Designing a minibinder against a helix-turn-helix regulator

The starting design is a 94-residue helical minibinder that lays its second and third helices against a helix-turn-helix transcriptional regulator from Pseudomonadota.

Target: MKVFSNPDRLLLLCQLSQGERRVGELQELVGIGQPTLSQQLGVLREEGLVATRREGKQIHYRIASPQALAVLQVLYEQFCDQPKGEATC

Starting design: QSISEKWKEIAKEVIDKLVNLFPAIMSKGAAKTLARLLKDLLEDPENAKFFRALKKLLKVALESRDELSDDELKEIEDAMEKVDDIEAEVAKEQ

Structure prediction before any mutation:
């Protein structure tokens, strides 16, 4: 059953596994426009997978826990670090 | 049964064990989301690159051993052995 848009959400998580990002950076890196991007980040935040930090007027998103980050980093290596014809991360 | 089908069965079994351990080492919401992602991404696992990924994930779980029971730790060790065994079998077929 395909309940969520897994390709877009995976790309968001791949980018966040590489470092803290502002919303505008995520939009550029993943190609997801508003308001969909904010909605997907909101779901991830509500589920406890990502956390926010305010720096001045900017809001940064990051993976919320070290264990979740470690899992995502393994997955990132699998899909973004391999020599393939297409690298989307 | 071909070696790739045998590998797929073992990978699914190991993934199920990993998914069952996630709630012990992270928040319930994170565990649920990562379990779904893991199953979706590895639904059709390709050959040998997944051996390394599965072993790394099992090692991530071991880093939280203080949160795991002795039975859960044994399950991780058993899963590692299954991955090692099928990896050796694949190497023999080449």
């Amino acid at each position: 059953m395909k309940v969520f848009s897994n390709p877009d959400r995976l790309l968001l998580l791949c980018q966040l596994s590489q470092g803290e990002r502002r919303v505008g950076e995520l939009q550029e890196l993943v190609g997801i426009g508003q308001p969909t991007l904010s909605q997907q980040l909101g779901v991830l935040r509500e589920e406890g997978l990502v956390a926010t930090r305010r720096e001045g007027k900017q809001i940064h998103y990051r993976i919320a826990s070290p264990q979740a980050l470690a899992v995502l980093q393994v997955l990132y290596e699998q899909f973004c670090d391999q020599p393939k014809g297409e690298a989307t991360c | 049964q071909s070696i790739s089908e045998k590998w797929k069965e073992i990978a699914k079994e190991v993934i199920d064990k990993l998914v069952n351990l996630f709630p012990a080492i992270m928040s319930k919401g994170a565990a649920k989301t990562l379990a779904r992602l893991l199953k979706d991404l590895l639904e059709d696992p390709e050959n040998a690159k997944f051996f390394r990924a599965l072993k790394k994930l099992l090692k991530v779980a071991l880093e939280s051993r203080d949160e795991l029971s002795d039975d859960e730790l044994k399950e991780i060790e058993d899963a590692m052995e299954k991955v090692d065994d099928i990896e050796a079998e694949v190497a023999k077929e080449q």

Binder F22, L34, L41, L57 and V60 cover a hydrophobic patch that includes target A70, V71, V74, L75 and F79. At its edges, binder A30 and T33 hydrogen-bond to target E47, and binder K56 forms a salt bridge with target E77. All structures and binding effects here are model predictions, and experiments might show otherwise.

Each variant is made from the template, the best design so far, and compared with it. Replacements are always in the binder.

1. What do M26A, G29P and T33V do together? Predicted affinity is much lower, with no reliable pose. Valine cannot keep T33's side-chain hydrogen bond to target E47, alanine has less reach toward target Q67, and proline may disturb helix 2. Any of these could be responsible.

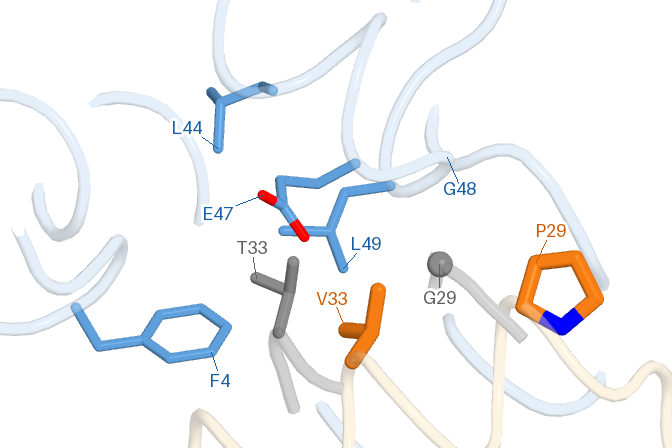
T33V and G29P near target E47 and L49, with old side chains gray, new ones orange and target residues blue, as in all close-ups. The close-ups each come from a single predicted structure, whose polar contacts are dashed; only those that persist from model to model count as bonds in the text.

2. What about I25Y, T33K and K49H? Predicted affinity is far lower, and placement is uncertain. Binder I25 and K49 only graze the target, while T33 fits against target E47 and L49. Lysine may be too long there, though the combination prevents a verdict.

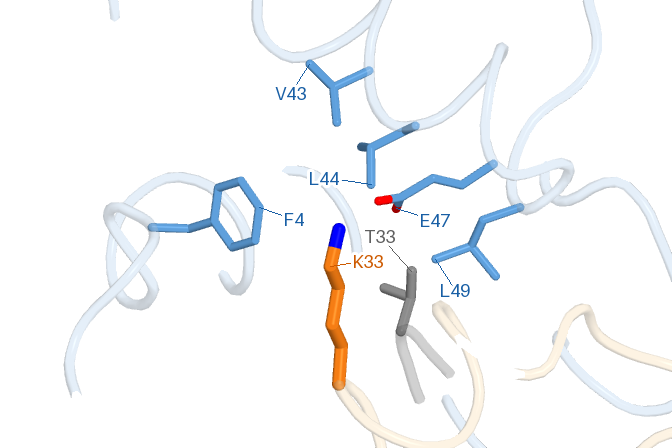
T33K near target E47 and L49, with the variant laid onto the earlier design's pose.

3. How do D44R, K49R and S64N fare? Predicted affinity is higher, making this the template. Binder R44 hydrogen-bonds to target T88, R49 rests against target Q78, and N64 hydrogen-bonds to target Q67. Longer polar side chains plausibly reach partners their predecessors scarcely met, but their contributions cannot be separated.

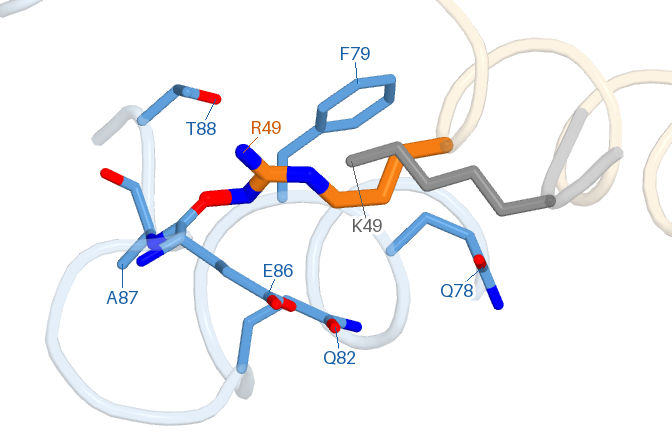
K49R near target Q78, F79 and Q82.

4. Does E9R matter? Predicted affinity is essentially unchanged, and the template stays. Neither side chain at this helix 1 position steadily contacts the target, which may be why reversing the charge is tolerated.

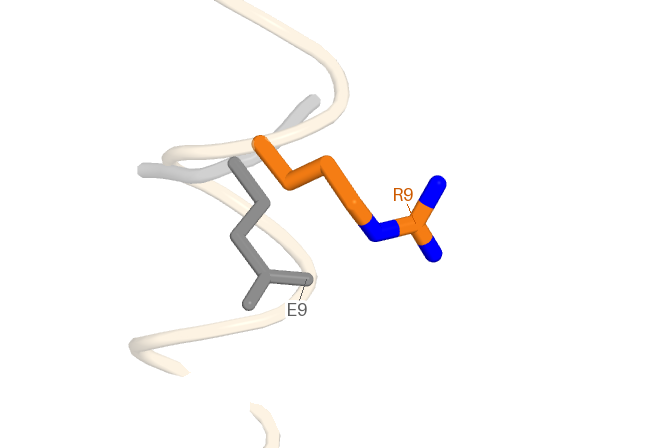
E9R, with no target residue close enough to draw.

5. What follows from A30G, R49H and A53K? The result is much lower predicted affinity and no dependable pose. In the template, binder A30 sits against target E47 and L49, while R49 and A53 meet target Q78. Glycine might loosen helix 2, or lysine might crowd alanine's site.

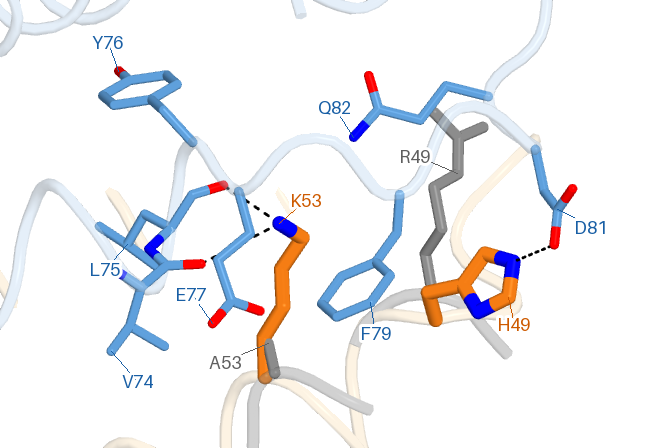
A53K and R49H near target V74, E77 and F79.

6. What does K56V do alone? Predicted affinity is far lower, and the complex is no longer confidently modelled. This helix 3 lysine lies along target V74 and pairs its charge with target E77. Short, uncharged valine cannot do both jobs, which probably explains the loss.

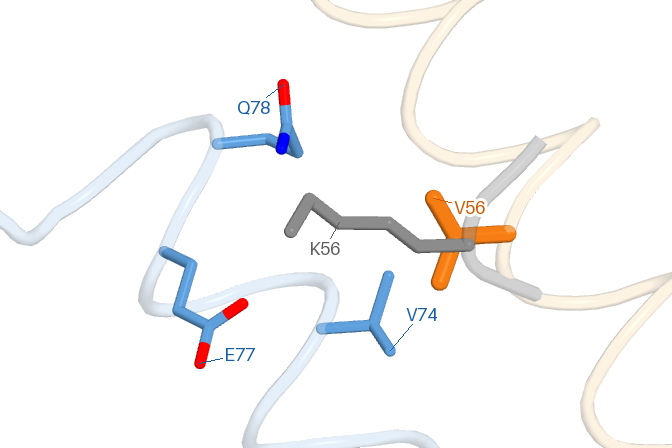
K56V beside target V74, E77 and Q78.

7. And L41I, in helix 2? Predicted affinity is lower. Isoleucine meets target L75 and F79 just as leucine does, while binder L34 gains a contact and R49 loses one. The contacts offer no clear explanation, though leucine's shape may fit better.

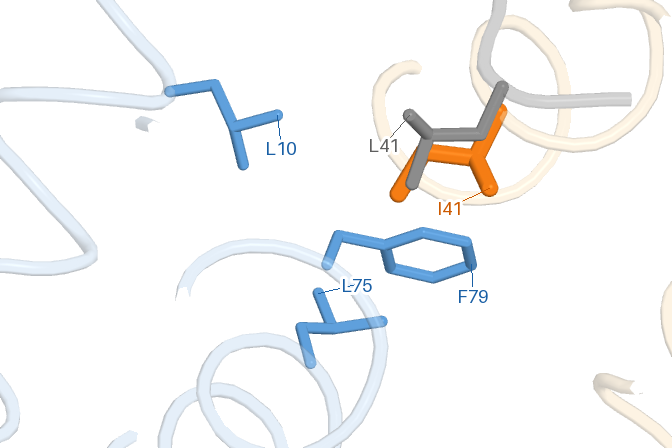
L41I beside target L10, L75 and F79.

8. How do F22R, K56L and V60S compare? Predicted affinity is much lower, with no trustworthy pose. Polar side chains replace the binder's hydrophobic contacts with target V71 and A70, and leucine cannot form the salt bridge to target E77. Each is a plausible cost.

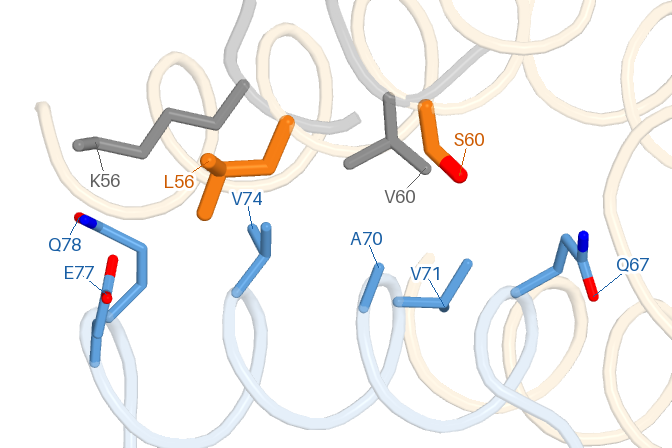
K56L and V60S near target A70, V74 and E77, with the variant laid onto the earlier design's pose.

9. What happens with S27Y, R44Q and K56W? This variant has far lower predicted affinity and no settled placement. Tryptophan again removes the charge facing target E77. However, both loop replacements could also matter, one beside target E47 and the other at the hydrogen bonds to target T88.

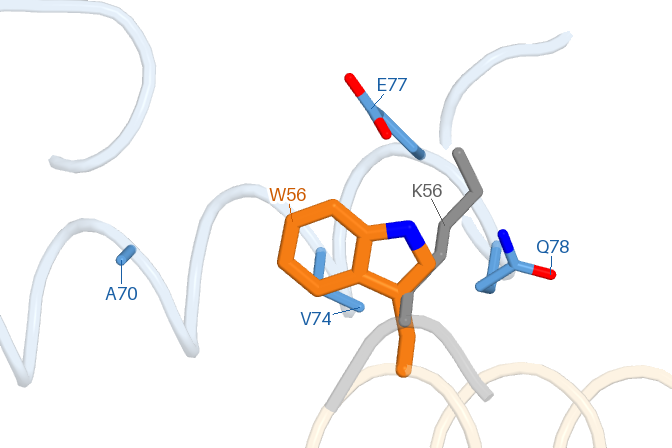
K56W near target V74, E77 and Q78.

10. What comes of G29T, L37F and N64Y? Predicted affinity is much lower. Binder T29 now rests on target E47, and F37 trades target L10 for L13, L72 and L75. Binder Y64 touches target Q67 without asparagine's hydrogen bond. That lost bond or the added bulk may outweigh the new packing.

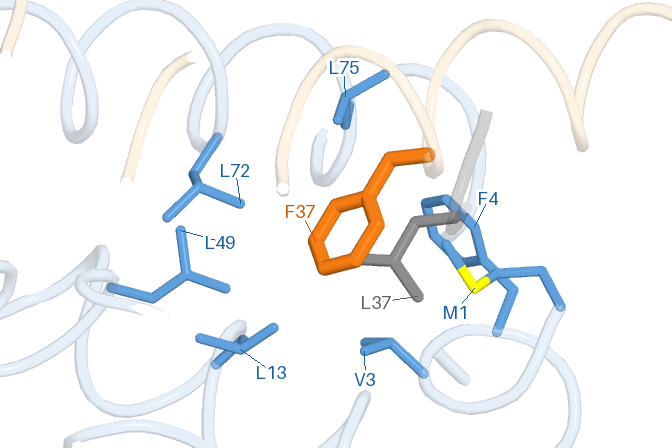
L37F among target L13, L72 and L75.

11. Where does L38I lead? It gives higher predicted affinity and becomes the template. Both side chains meet target L75, but binder L34 now reaches target L49 and binder L41 reaches target L10, while M26 and R49 each lose a contact. Isoleucine may seat helix 2 more favorably.

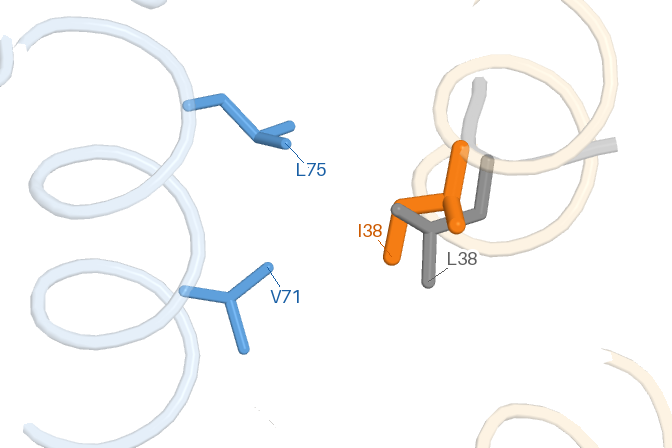
L38I beside target V71 and L75.

12. What is the effect of M26Q? Predicted affinity is lower. This loop methionine lies against target Q67, whereas glutamine finds no steady partner. Neighboring residues pick up contacts, but binder L34, L41 and V60 lose hydrophobic ones, suggesting that methionine helps position the wider interface.

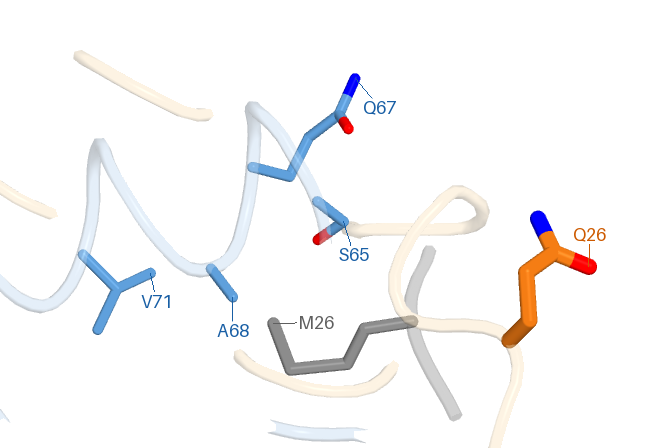
M26Q near target Q67 and A68.

13. What about R36S, F51M and K92A? Predicted affinity is higher, and all three carry forward. Binder S36 hydrogen-bonds to target N6, which arginine only brushed, and binder D40 also settles against it. A smaller side chain may allow closer approach, although the other two replacements could contribute without steadily touching the target.

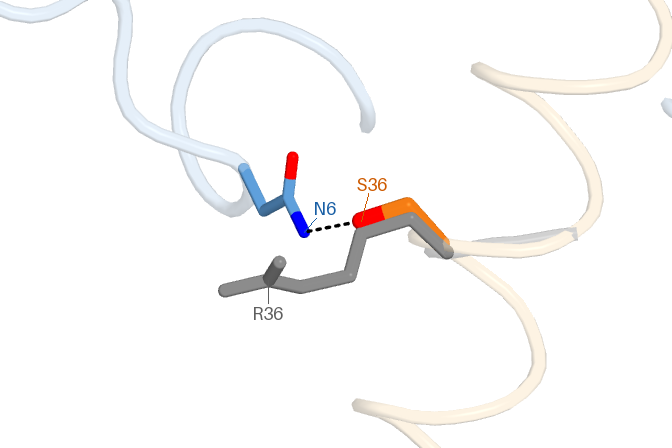
R36S beside target N6.

14. How does S36D fare at that site? Predicted affinity is about the same, so serine stays. Aspartate loses the hydrogen bond and only skims target N6, suggesting that this particular bond is dispensable.

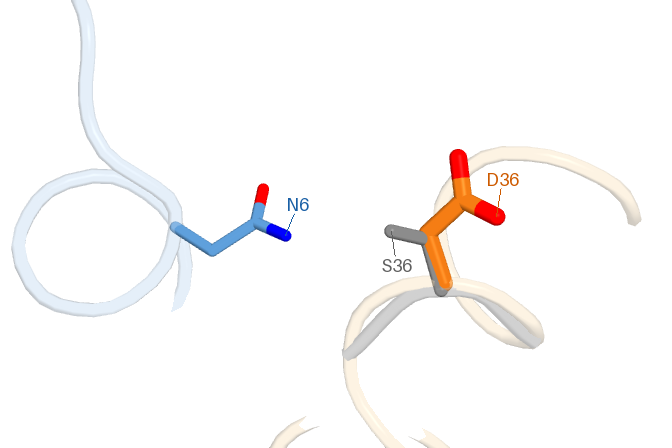
S36D beside target N6.

15. What does F22Y do in helix 1? It yields lower predicted affinity. Either ring covers target V71, and other contacts shift both ways, with binder L41 leaving target L10. The added hydroxyl may suit these hydrophobic surroundings poorly.

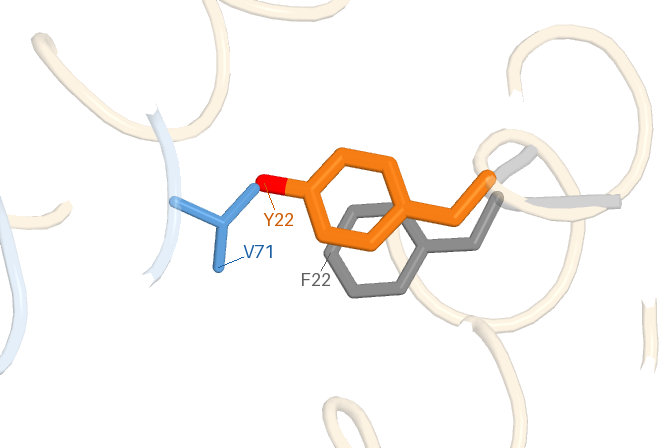
F22Y beside target V71.

16. How do S4L, P45A and V60I combine? Predicted affinity is lower. Binder L4 stays clear of the target, A45 gains target F79, and I60 adds target V71 to A70. Meanwhile, binder L34 leaves target L49 and binder D40 loses its hydrogen bond to target N6, possibly offsetting the gains.

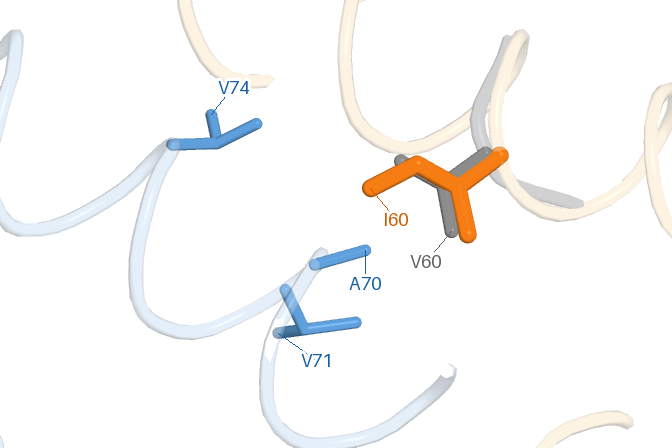
V60I near target A70, V71 and V74.

17. And E46R, in the loop before helix 3? Predicted affinity is far lower. Neither side chain steadily contacts the target, though binder R49 displaces R52 as the hydrogen-bond partner of target Q78. This hardly explains so large a loss, but extra positive charge near several arginines might unsettle the loop.

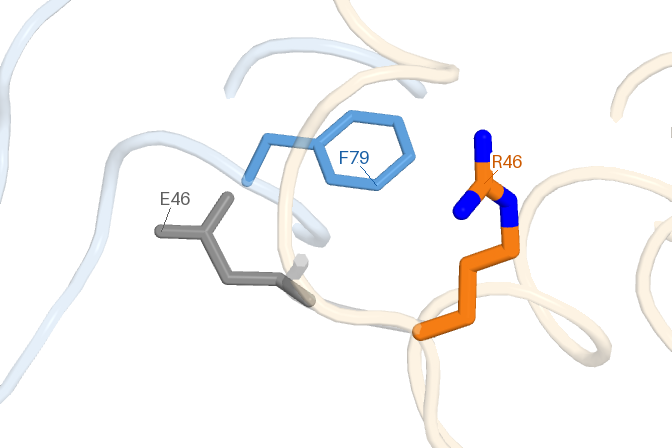
E46R near target F79.

18. What results from I38T, L41M and L57F? Predicted affinity is much lower. Binder F57 adds target L75 to V71 and V74, but T38 and M41 make only glancing contact, and the hydrogen bonds to target N6 disappear. Together, the replacements seem to shift helix 2 out of its seat.

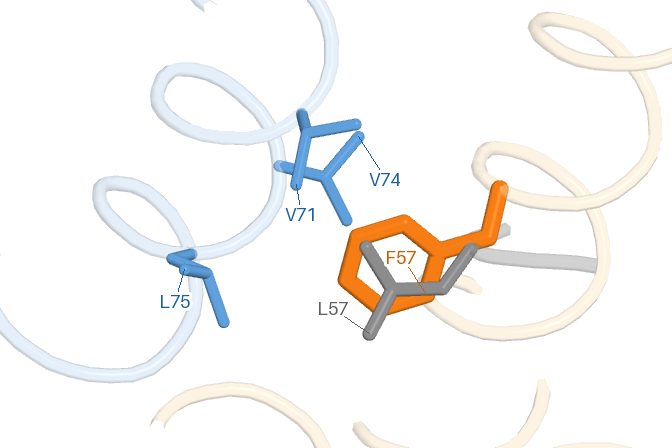
L57F against target V71, V74 and L75.

The best design is variant 13, carrying R36S, L38I, D44R, K49R, F51M, S64N and K92A. Its interface is confidently modelled, and its predicted affinity is much higher than the starting design's.

Final design: QSISEKWKEIAKEVIDKLVNLFPAIMSKGAAKTLASLIKDLLERPENARFMRALKKLLKVALENRDELSDDELKEIEDAMEKVDDIEAEVAAEQ

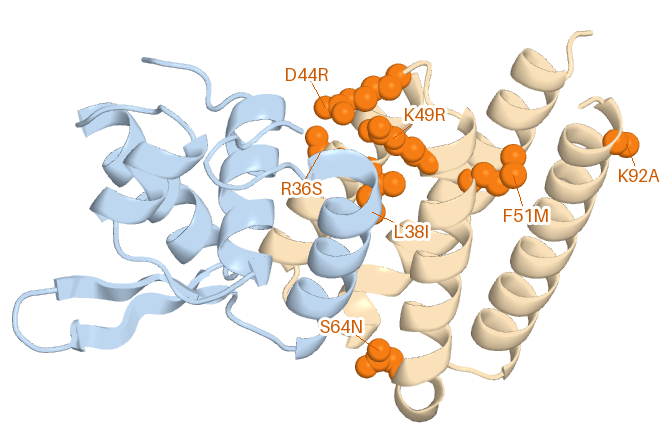
The final complex, with the target pale blue, the binder pale orange and side chains that differ from the start as orange spheres.

What does this target want from a binder? The predictions favor a closely fitted hydrophobic center. Binder F22, L34, L57 and V60 cover the stretch from target A68 to V74, while binder L37, I38 and L41 cover target L10, L75 and F79. Shape matters, with isoleucine preferred at 38, leucine at 41, phenylalanine at 22 and methionine at nearby 26.

Around that center, the predictions favor polar partners, most clearly binder K56 for target E77. The best design also pairs binder T33 with target E47, D40 with target N6, R52 with target Q78, N64 with target Q67, and R44 with the backbone of target C89. It keeps alanine at 30 and 53, and position 36 accepts serine or aspartate.

The models argue against removing the charge at 56, making 22 or 26 more polar, and placing arginine at 46. Extra bulk for the sake of new contacts also looks unpromising, though the evidence comes from combined replacements.